# Antibody edits against a Eucalyptus KH domain

An arginine projecting from a helix was the most distinctive residue of this site on the Eucalyptus KH type-2 domain-containing protein. The binder, an antibody Fv, surrounded it and reached across to the neighbouring strands. All structures and outcomes here were computed rather than measured, with each edit judged by how a prediction model rated the interface.

Target sequence: MARKVVIDLMTEDNTRKAKARTIATSAATDVISTRYVGERGTMLEVIAERIEADTVVGKIRKEAKLRDAKLISVGDQN

Starting design: VH: EVQLVQSGAEVKKPGESLKISCKGSGYTFTKYWIGWVRQMPGKGLEWMGIIFPKSSYTRYSPSFQGQVTISADKSITTAYLQWSSLKASDTAMYYCARSMPGIETALQHWGQGTLVTVSS VL: DIVMTQTPLSSPVTLGQPASISCRSSQSLLGSANGLDFYWLQQRPGQPPRLLIYELFIRASGVPDRFSGSGAGTDFTLKISRVEAEDVGVYYCMQGAYEPPTFGGGTKVEIK

Here is the predicted structure of the unmutated complex.
Amino acid sequence: MARKVVIDLMTEDNTRKAKARTIATSAATDVISTRYVGERGTMLEVIAERIEADTVVGKIRKEAKLRDAKLISVGDQN
Amino acid sequence: EVQLVQSGAEVKKPGESLKISCKGSGYTFTKYWIGWVRQMPGKGLEWMGIIFPKSSYTRYSPSFQGQVTISADKSITTAYLQWSSLKASDTAMYYCARSMPGIETALQHWGQGTLVTVSS
Amino acid sequence: DIVMTQTPLSSPVTLGQPASISCRSSQSLLGSANGLDFYWLQQRPGQPPRLLIYELFIRASGVPDRFSGSGAGTDFTLKISRVEAEDVGVYYCMQGAYEPPTFGGGTKVEIK
């Protein structure tokens, strides 16, 4: 069963958003899709077979320099 | 090495059916989207639709919904594009393309194309 | 459907000189949940398309650094800093921000 994680990146900066998406795709196992969601496109939705949400958020904060990025939700994708 | 190998050129008459293929190799077939793109002679590119082979989940451009069927057989790592009744306006080059992981619209690897000619 | 309008339709360029290709979307891609799903493709004569730029500005593997993408909202640009003979072909923009994904009409780059 795939997992769905939503992370608020707290930025509209396209360079940092793209870095965050790459980090998430690399850190999760068997990524099915990634999407920018939310009214201003500041949230990253990741659907993957396995994803350690806290680890991914930590990597985004450090490596994409998005200190305010935060986990919004974790759940099963059906 | 990732490869997408498409079936050979086709010459058909209007009203005939056709199923062309796209065989993937060098990667785990079920973990990536396969898309189909049309290029009419001397024209640009048109996104037709996409399939995720693990689930057979398929999306179509409205222009192609009901006009073609996209399918996959994961046991032989092959995606298909098919018509039940060809029209002369279906004359075109057809490409399959594999996505980047996690970004279904990022068409990273392309097949060589299948030329379909439909004429009386 | 989002209409992607490319200019110029044809860009004859002297070898070693820069080229700039514009793509305009019929509505803002920044207002979309998938606003970074913007691409540039290259189609050399007689070849399938090749992914050049994804995520607006990221070069795909094997793409030389003379290619760069930029843009925001409705206006997007591909630049080739110094055109080489191998750059001859048709360039397409593509958006994946709104369903269905759509391509621009293409810009032919040729050596004059």

H: and L: mark the binder's heavy and light chains, and unprefixed residues belong to the target. Numbering is sequential along each chain. The parent sequence means the best design at the time.

At the start, the arginine, R21, formed salt bridges with L:D37 and L:E55 and lay against H:I103. L:L36 and L:F57 covered the helix near N14. H:W33 and H:G102 hydrogen-bonded to the strand backbone at I32 and T34, while H:K31 and H:K54 paired with the loop acids D30 and E49.

## H:K54R and L:N34F

Combining H:K54R in CDR-H2 with L:N34F in CDR-L1 left predicted affinity about the same, and neither edit was kept. The lysine's salt bridge to E49 gave way to glancing arginine contacts with D30 and E49. The phenylalanine, like the asparagine before it, only brushed Y36.

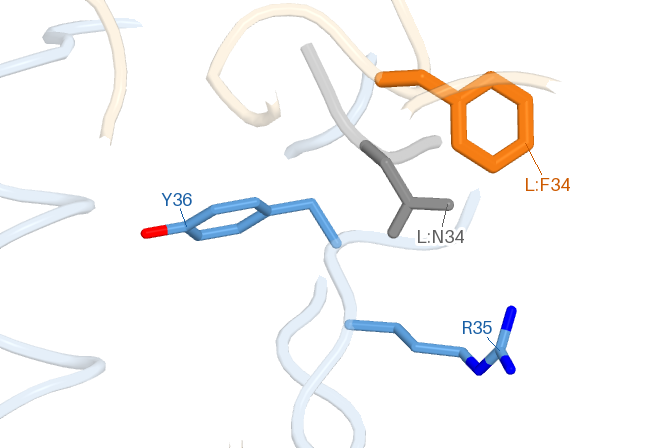
L:N34F beside R35 and Y36, with the old side chain gray, the new one orange and target residues blue. Each close-up shows one of several predicted models, with close polar atoms joined by dashes; the text counts only contacts that most of the models share.

## L:A33S

L:A33S in CDR-L1 came out level in the prediction, so the parent sequence stood. Alanine had rested against V37, whereas serine hydrogen-bonded to the Y36 backbone, apparently an even trade.

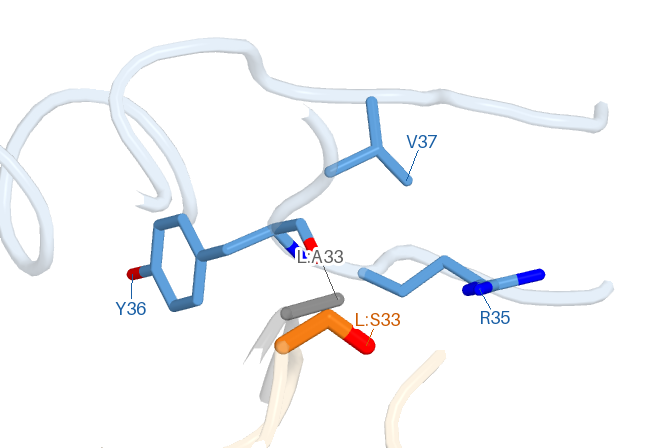
L:A33S with target R35, Y36 and V37.

## H:K31Y

H:K31Y in CDR-H1 was inferior by the score and was dropped. Tyrosine still lay against D30, but a hydrogen bond replaced the salt bridge, suggesting that this acid preferred a positive partner. Elsewhere, H:P101 lost its packing against T25 and L:I58 settled against A18.

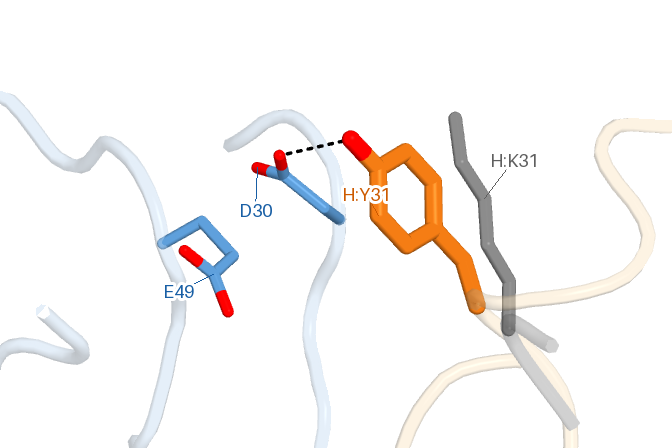
H:K31Y near target D30 and E49.

## L:D37L and L:L56I

Predicted affinity was lower with L:D37L in CDR-L1 and L:L56I in CDR-L2, and both were discarded. Leucine could not replace the aspartate's salt bridge to R21, and position L:56 lost its faint contact with N14. Y36 lost contacts with L:L36 and L:E55, though L:A33 moved against it. The missing charge was a plausible cause, but the edits were not separated.

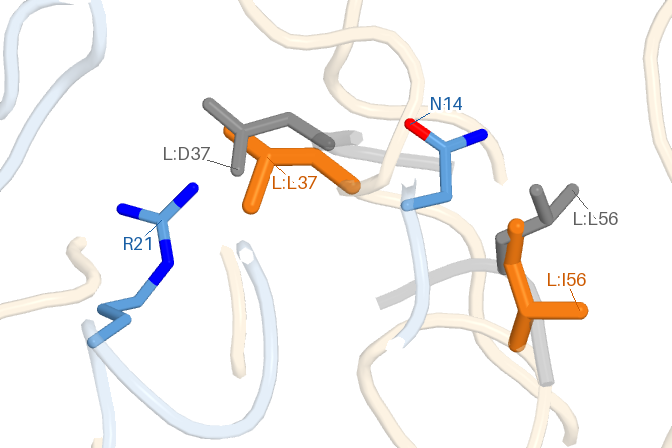
L:D37L and L:L56I with target N14 and R21.

## L:L30E and L:G31Q

The CDR-L1 pair L:L30E and L:G31Q came out ahead in the prediction, and this variant became the parent sequence. Neither position contacted the target consistently, before or after. Nearby L:N34 now packed against Y36, so the pair may have acted by adjusting the loop's shape.

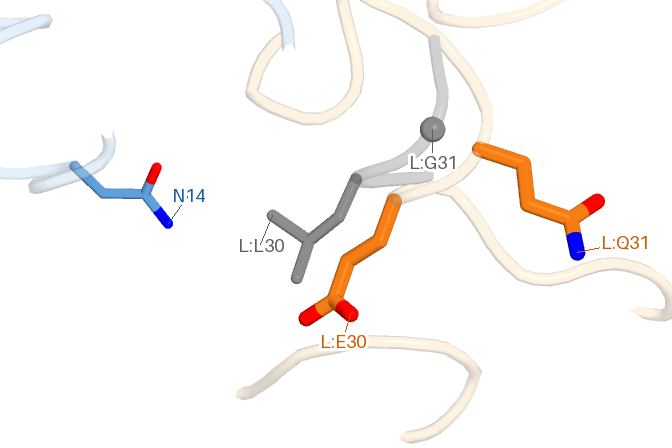
L:L30E and L:G31Q with target N14.

## L:A33P and L:E99D

L:A33P with L:E99D made no appreciable difference to the score and was not adopted. Proline met V37 as alanine had, and neither acid at L:99, in CDR-L3, engaged the target.

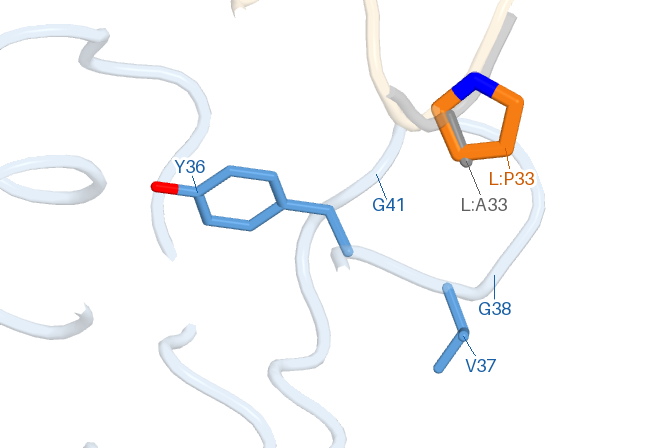
L:A33P beside target Y36, V37, G38 and G41.

## L:E30Q and L:L56V

The variant carrying L:E30Q and L:L56V was far less likely to bind, by the model, and was rejected. It could not be placed reliably on the target. L:E30 had made no lasting contact and L:L56 had only grazed N14, so the contacts did not explain the drop.

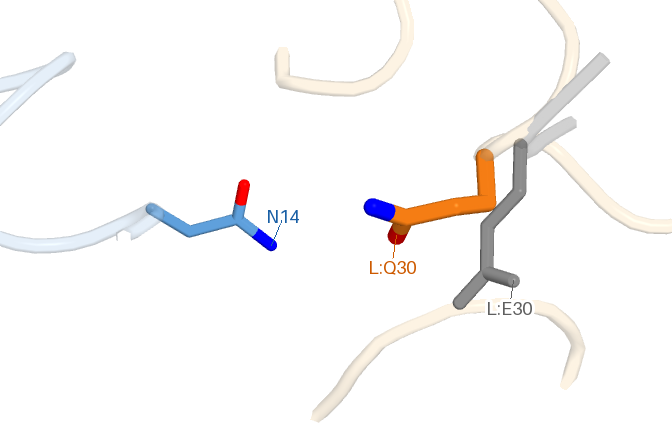
L:E30Q with target N14.

## L:L36V

L:L36V in CDR-L1 was expected to hurt, so leucine stayed. It had nestled among N14, K17 and Y36, spanning helix and strand. Valine lost K17, probably for lack of reach. The hydrogen bond from L:E55 to Y36 also disappeared, while L:L56 closed against N14.

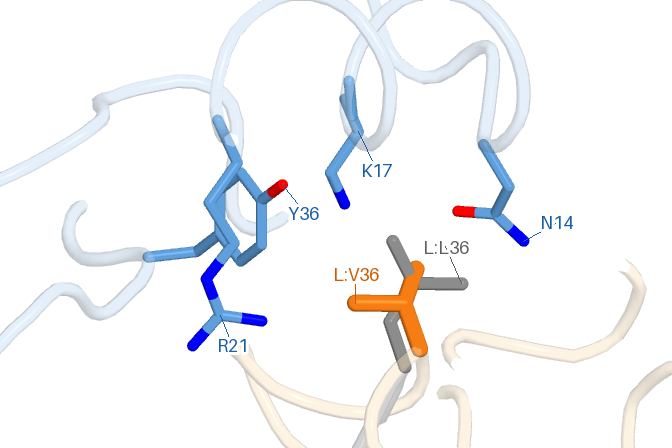
L:L36V among target N14, K17, R21 and Y36.

## H:Q108E and L:Y98F

Together, H:Q108E in CDR-H3 and L:Y98F in CDR-L3 were superior by the score and entered the parent sequence. One added a negative charge and the other removed a hydroxyl. Neither position had a persistent target contact in either form, leaving the gain unexplained.

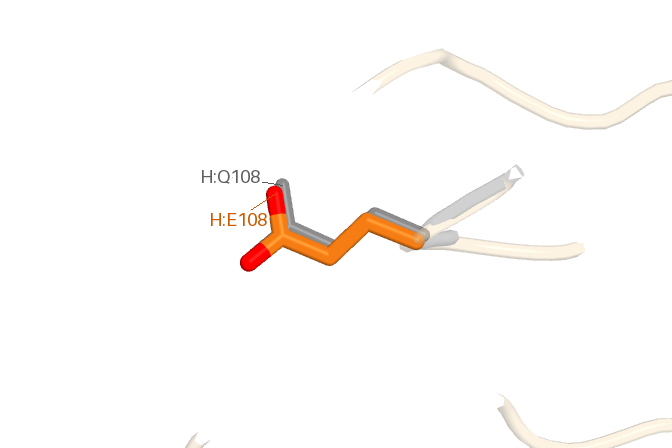
H:Q108E, with no target residue close enough to draw.

## L:A33S and L:F57V

L:A33S with L:F57V fell far behind in the prediction and was set aside. In CDR-L2, phenylalanine had covered N14 and T15, but valine scarcely reached T15. Serine gave up V37 for marginal contacts with Y36, G38 and G41, and L:N34 no longer packed against Y36. Because L:A33S alone had been neutral, albeit in an earlier parent sequence, the lost ring was the likelier cause.

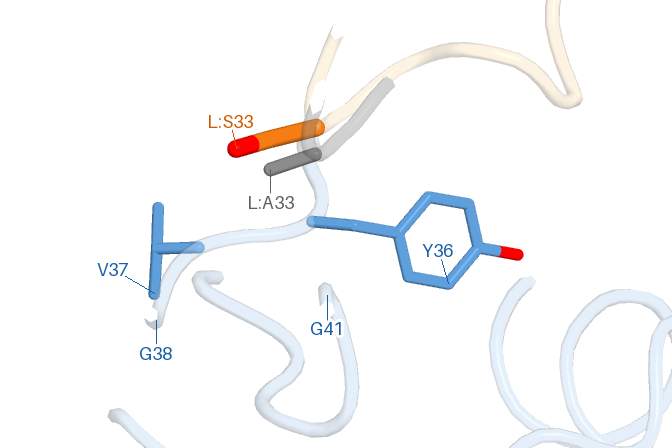
L:A33S near target Y36, V37, G38 and G41.

## L:F57L

On its own, L:F57L lowered predicted affinity and was not kept. Leucine only skimmed N14 and T15. Hydrophobicity alone seemed insufficient here, perhaps because a broad, flat ring covered the helix surface better.

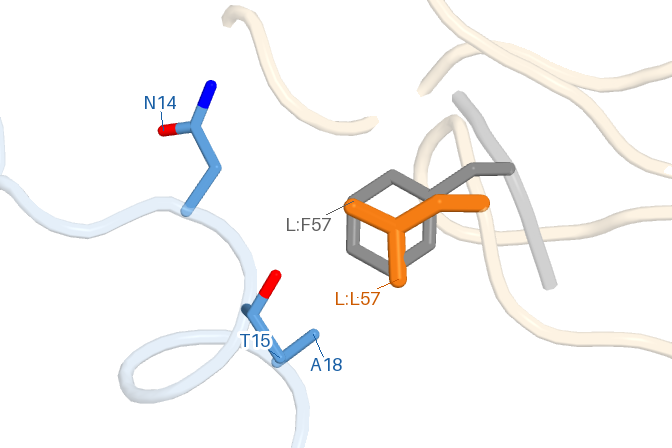
L:F57L beside target N14, T15 and A18.

## H:E104S and L:L56I

H:E104S plus L:L56I was greatly inferior by the score, leaving the parent sequence unchanged. In CDR-H3, the glutamate's salt bridge to R35 vanished with the short, neutral serine. Isoleucine at L:56 grazed N14 much as leucine had. L:A33 lost V37, while L:L36 and L:F57 gained A18. Loss of the charge pair was a reasonable explanation, though neither edit was tested alone.

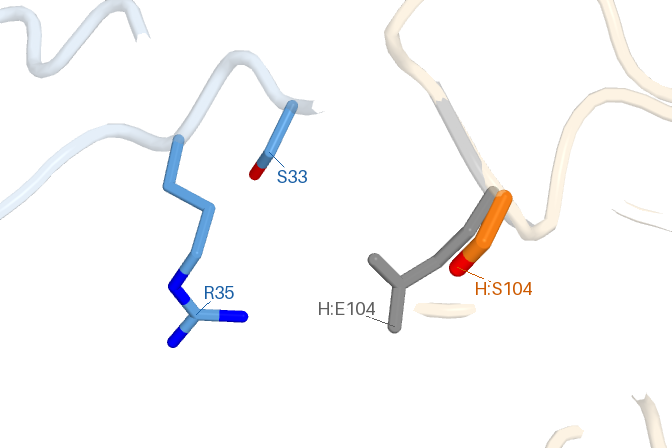
H:E104S with target S33 and R35.

## L:L36V in the updated parent sequence

Repeated alongside H:E108 and L:F98, L:L36V again came out behind in the prediction and was dropped. Valine held N14 and Y36 but missed K17, with the same shifts at L:E55 and L:L56 as before. This supported the idea that the position needed leucine's length.

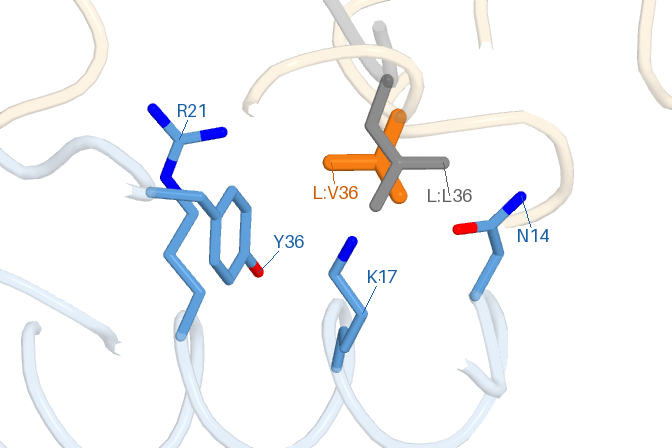
L:L36V with target N14, K17, R21 and Y36.

## L:I58N

Predicted affinity was higher with L:I58N in CDR-L2, which was carried forward. Both side chains only brushed A18, so the benefit was probably indirect: L:A33 now packed against Y36, L:L36 against A18 and L:L56 against N14. The hydrogen bond from L:E55 to Y36 was lost here too, suggesting that it was dispensable.

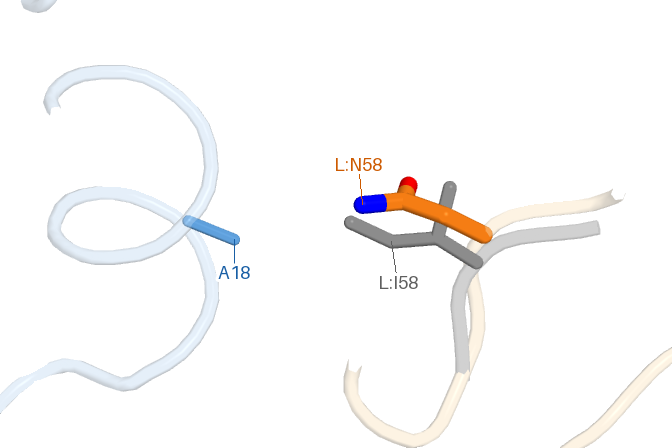
L:I58N near target A18.

## L:E55R and L:F57K

With L:E55R and L:F57K in CDR-L2, the variant was much less likely to bind, by the model, and was rejected. No dependable binding geometry emerged. Glutamate had paired with R21 and touched A18, while phenylalanine had covered N14, T15 and A18. Repulsion from R21 and loss of the ring could both have contributed.

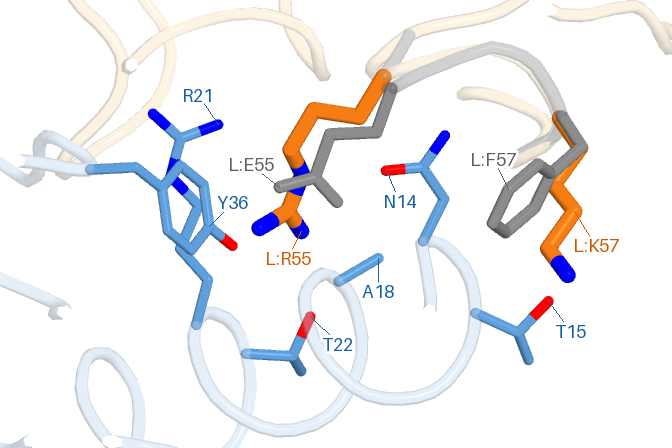
L:E55R and L:F57K laid onto the earlier design's pose, near target N14, T15, A18 and R21.

## H:W33A

H:W33A in CDR-H1 was expected to hurt badly, so tryptophan was retained. Alanine lost the hydrogen bond to the I32 backbone, and H:F52 also stopped packing against I32. The indole probably served both as a hydrogen-bond donor and as a support for that phenylalanine.

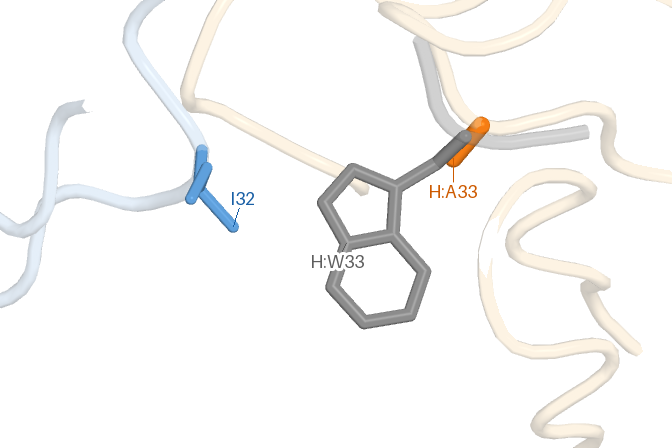
H:W33A beside target I32.

## The final design

The best design overall carried H:Q108E, L:L30E, L:G31Q, L:I58N and L:Y98F. It was far superior to the start by the score, and its interface was predicted with confidence.

Final sequence: VH: EVQLVQSGAEVKKPGESLKISCKGSGYTFTKYWIGWVRQMPGKGLEWMGIIFPKSSYTRYSPSFQGQVTISADKSITTAYLQWSSLKASDTAMYYCARSMPGIETALEHWGQGTLVTVSS VL: DIVMTQTPLSSPVTLGQPASISCRSSQSLEQSANGLDFYWLQQRPGQPPRLLIYELFNRASGVPDRFSGSGAGTDFTLKISRVEAEDVGVYYCMQGAFEPPTFGGGTKVEIK

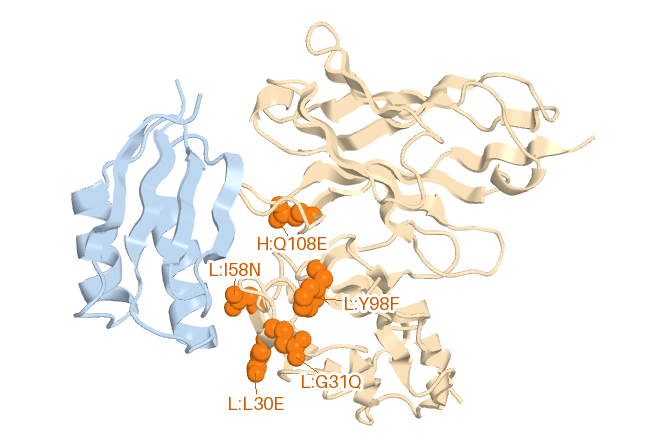
The whole final complex, with the target pale blue, the binder pale orange and side chains that differ from the start as orange spheres.

## What the target wanted from a binder

On the helix, the predictions favored acids at L:37 and L:55 around R21, leucine's reach at L:36 and an aromatic ring at L:57. Along the strand, they favored tryptophan at H:33, with H:F52 against I32 and the H:G102 backbone bonded to T34, although those last two were never edited. Lysine at H:31 suited D30, and glutamate at H:104 appeared worth keeping near R35.

L:33 tolerated serine or proline, and the predicted gains all came from positions with little or no direct contact. The changes to avoid were shrinking the main packing side chains and removing or reversing the charges facing R21, D30 and R35. Beta-branched residues at L:56 also deserved caution: they appeared only in variants that fell behind in the prediction, though always with another edit.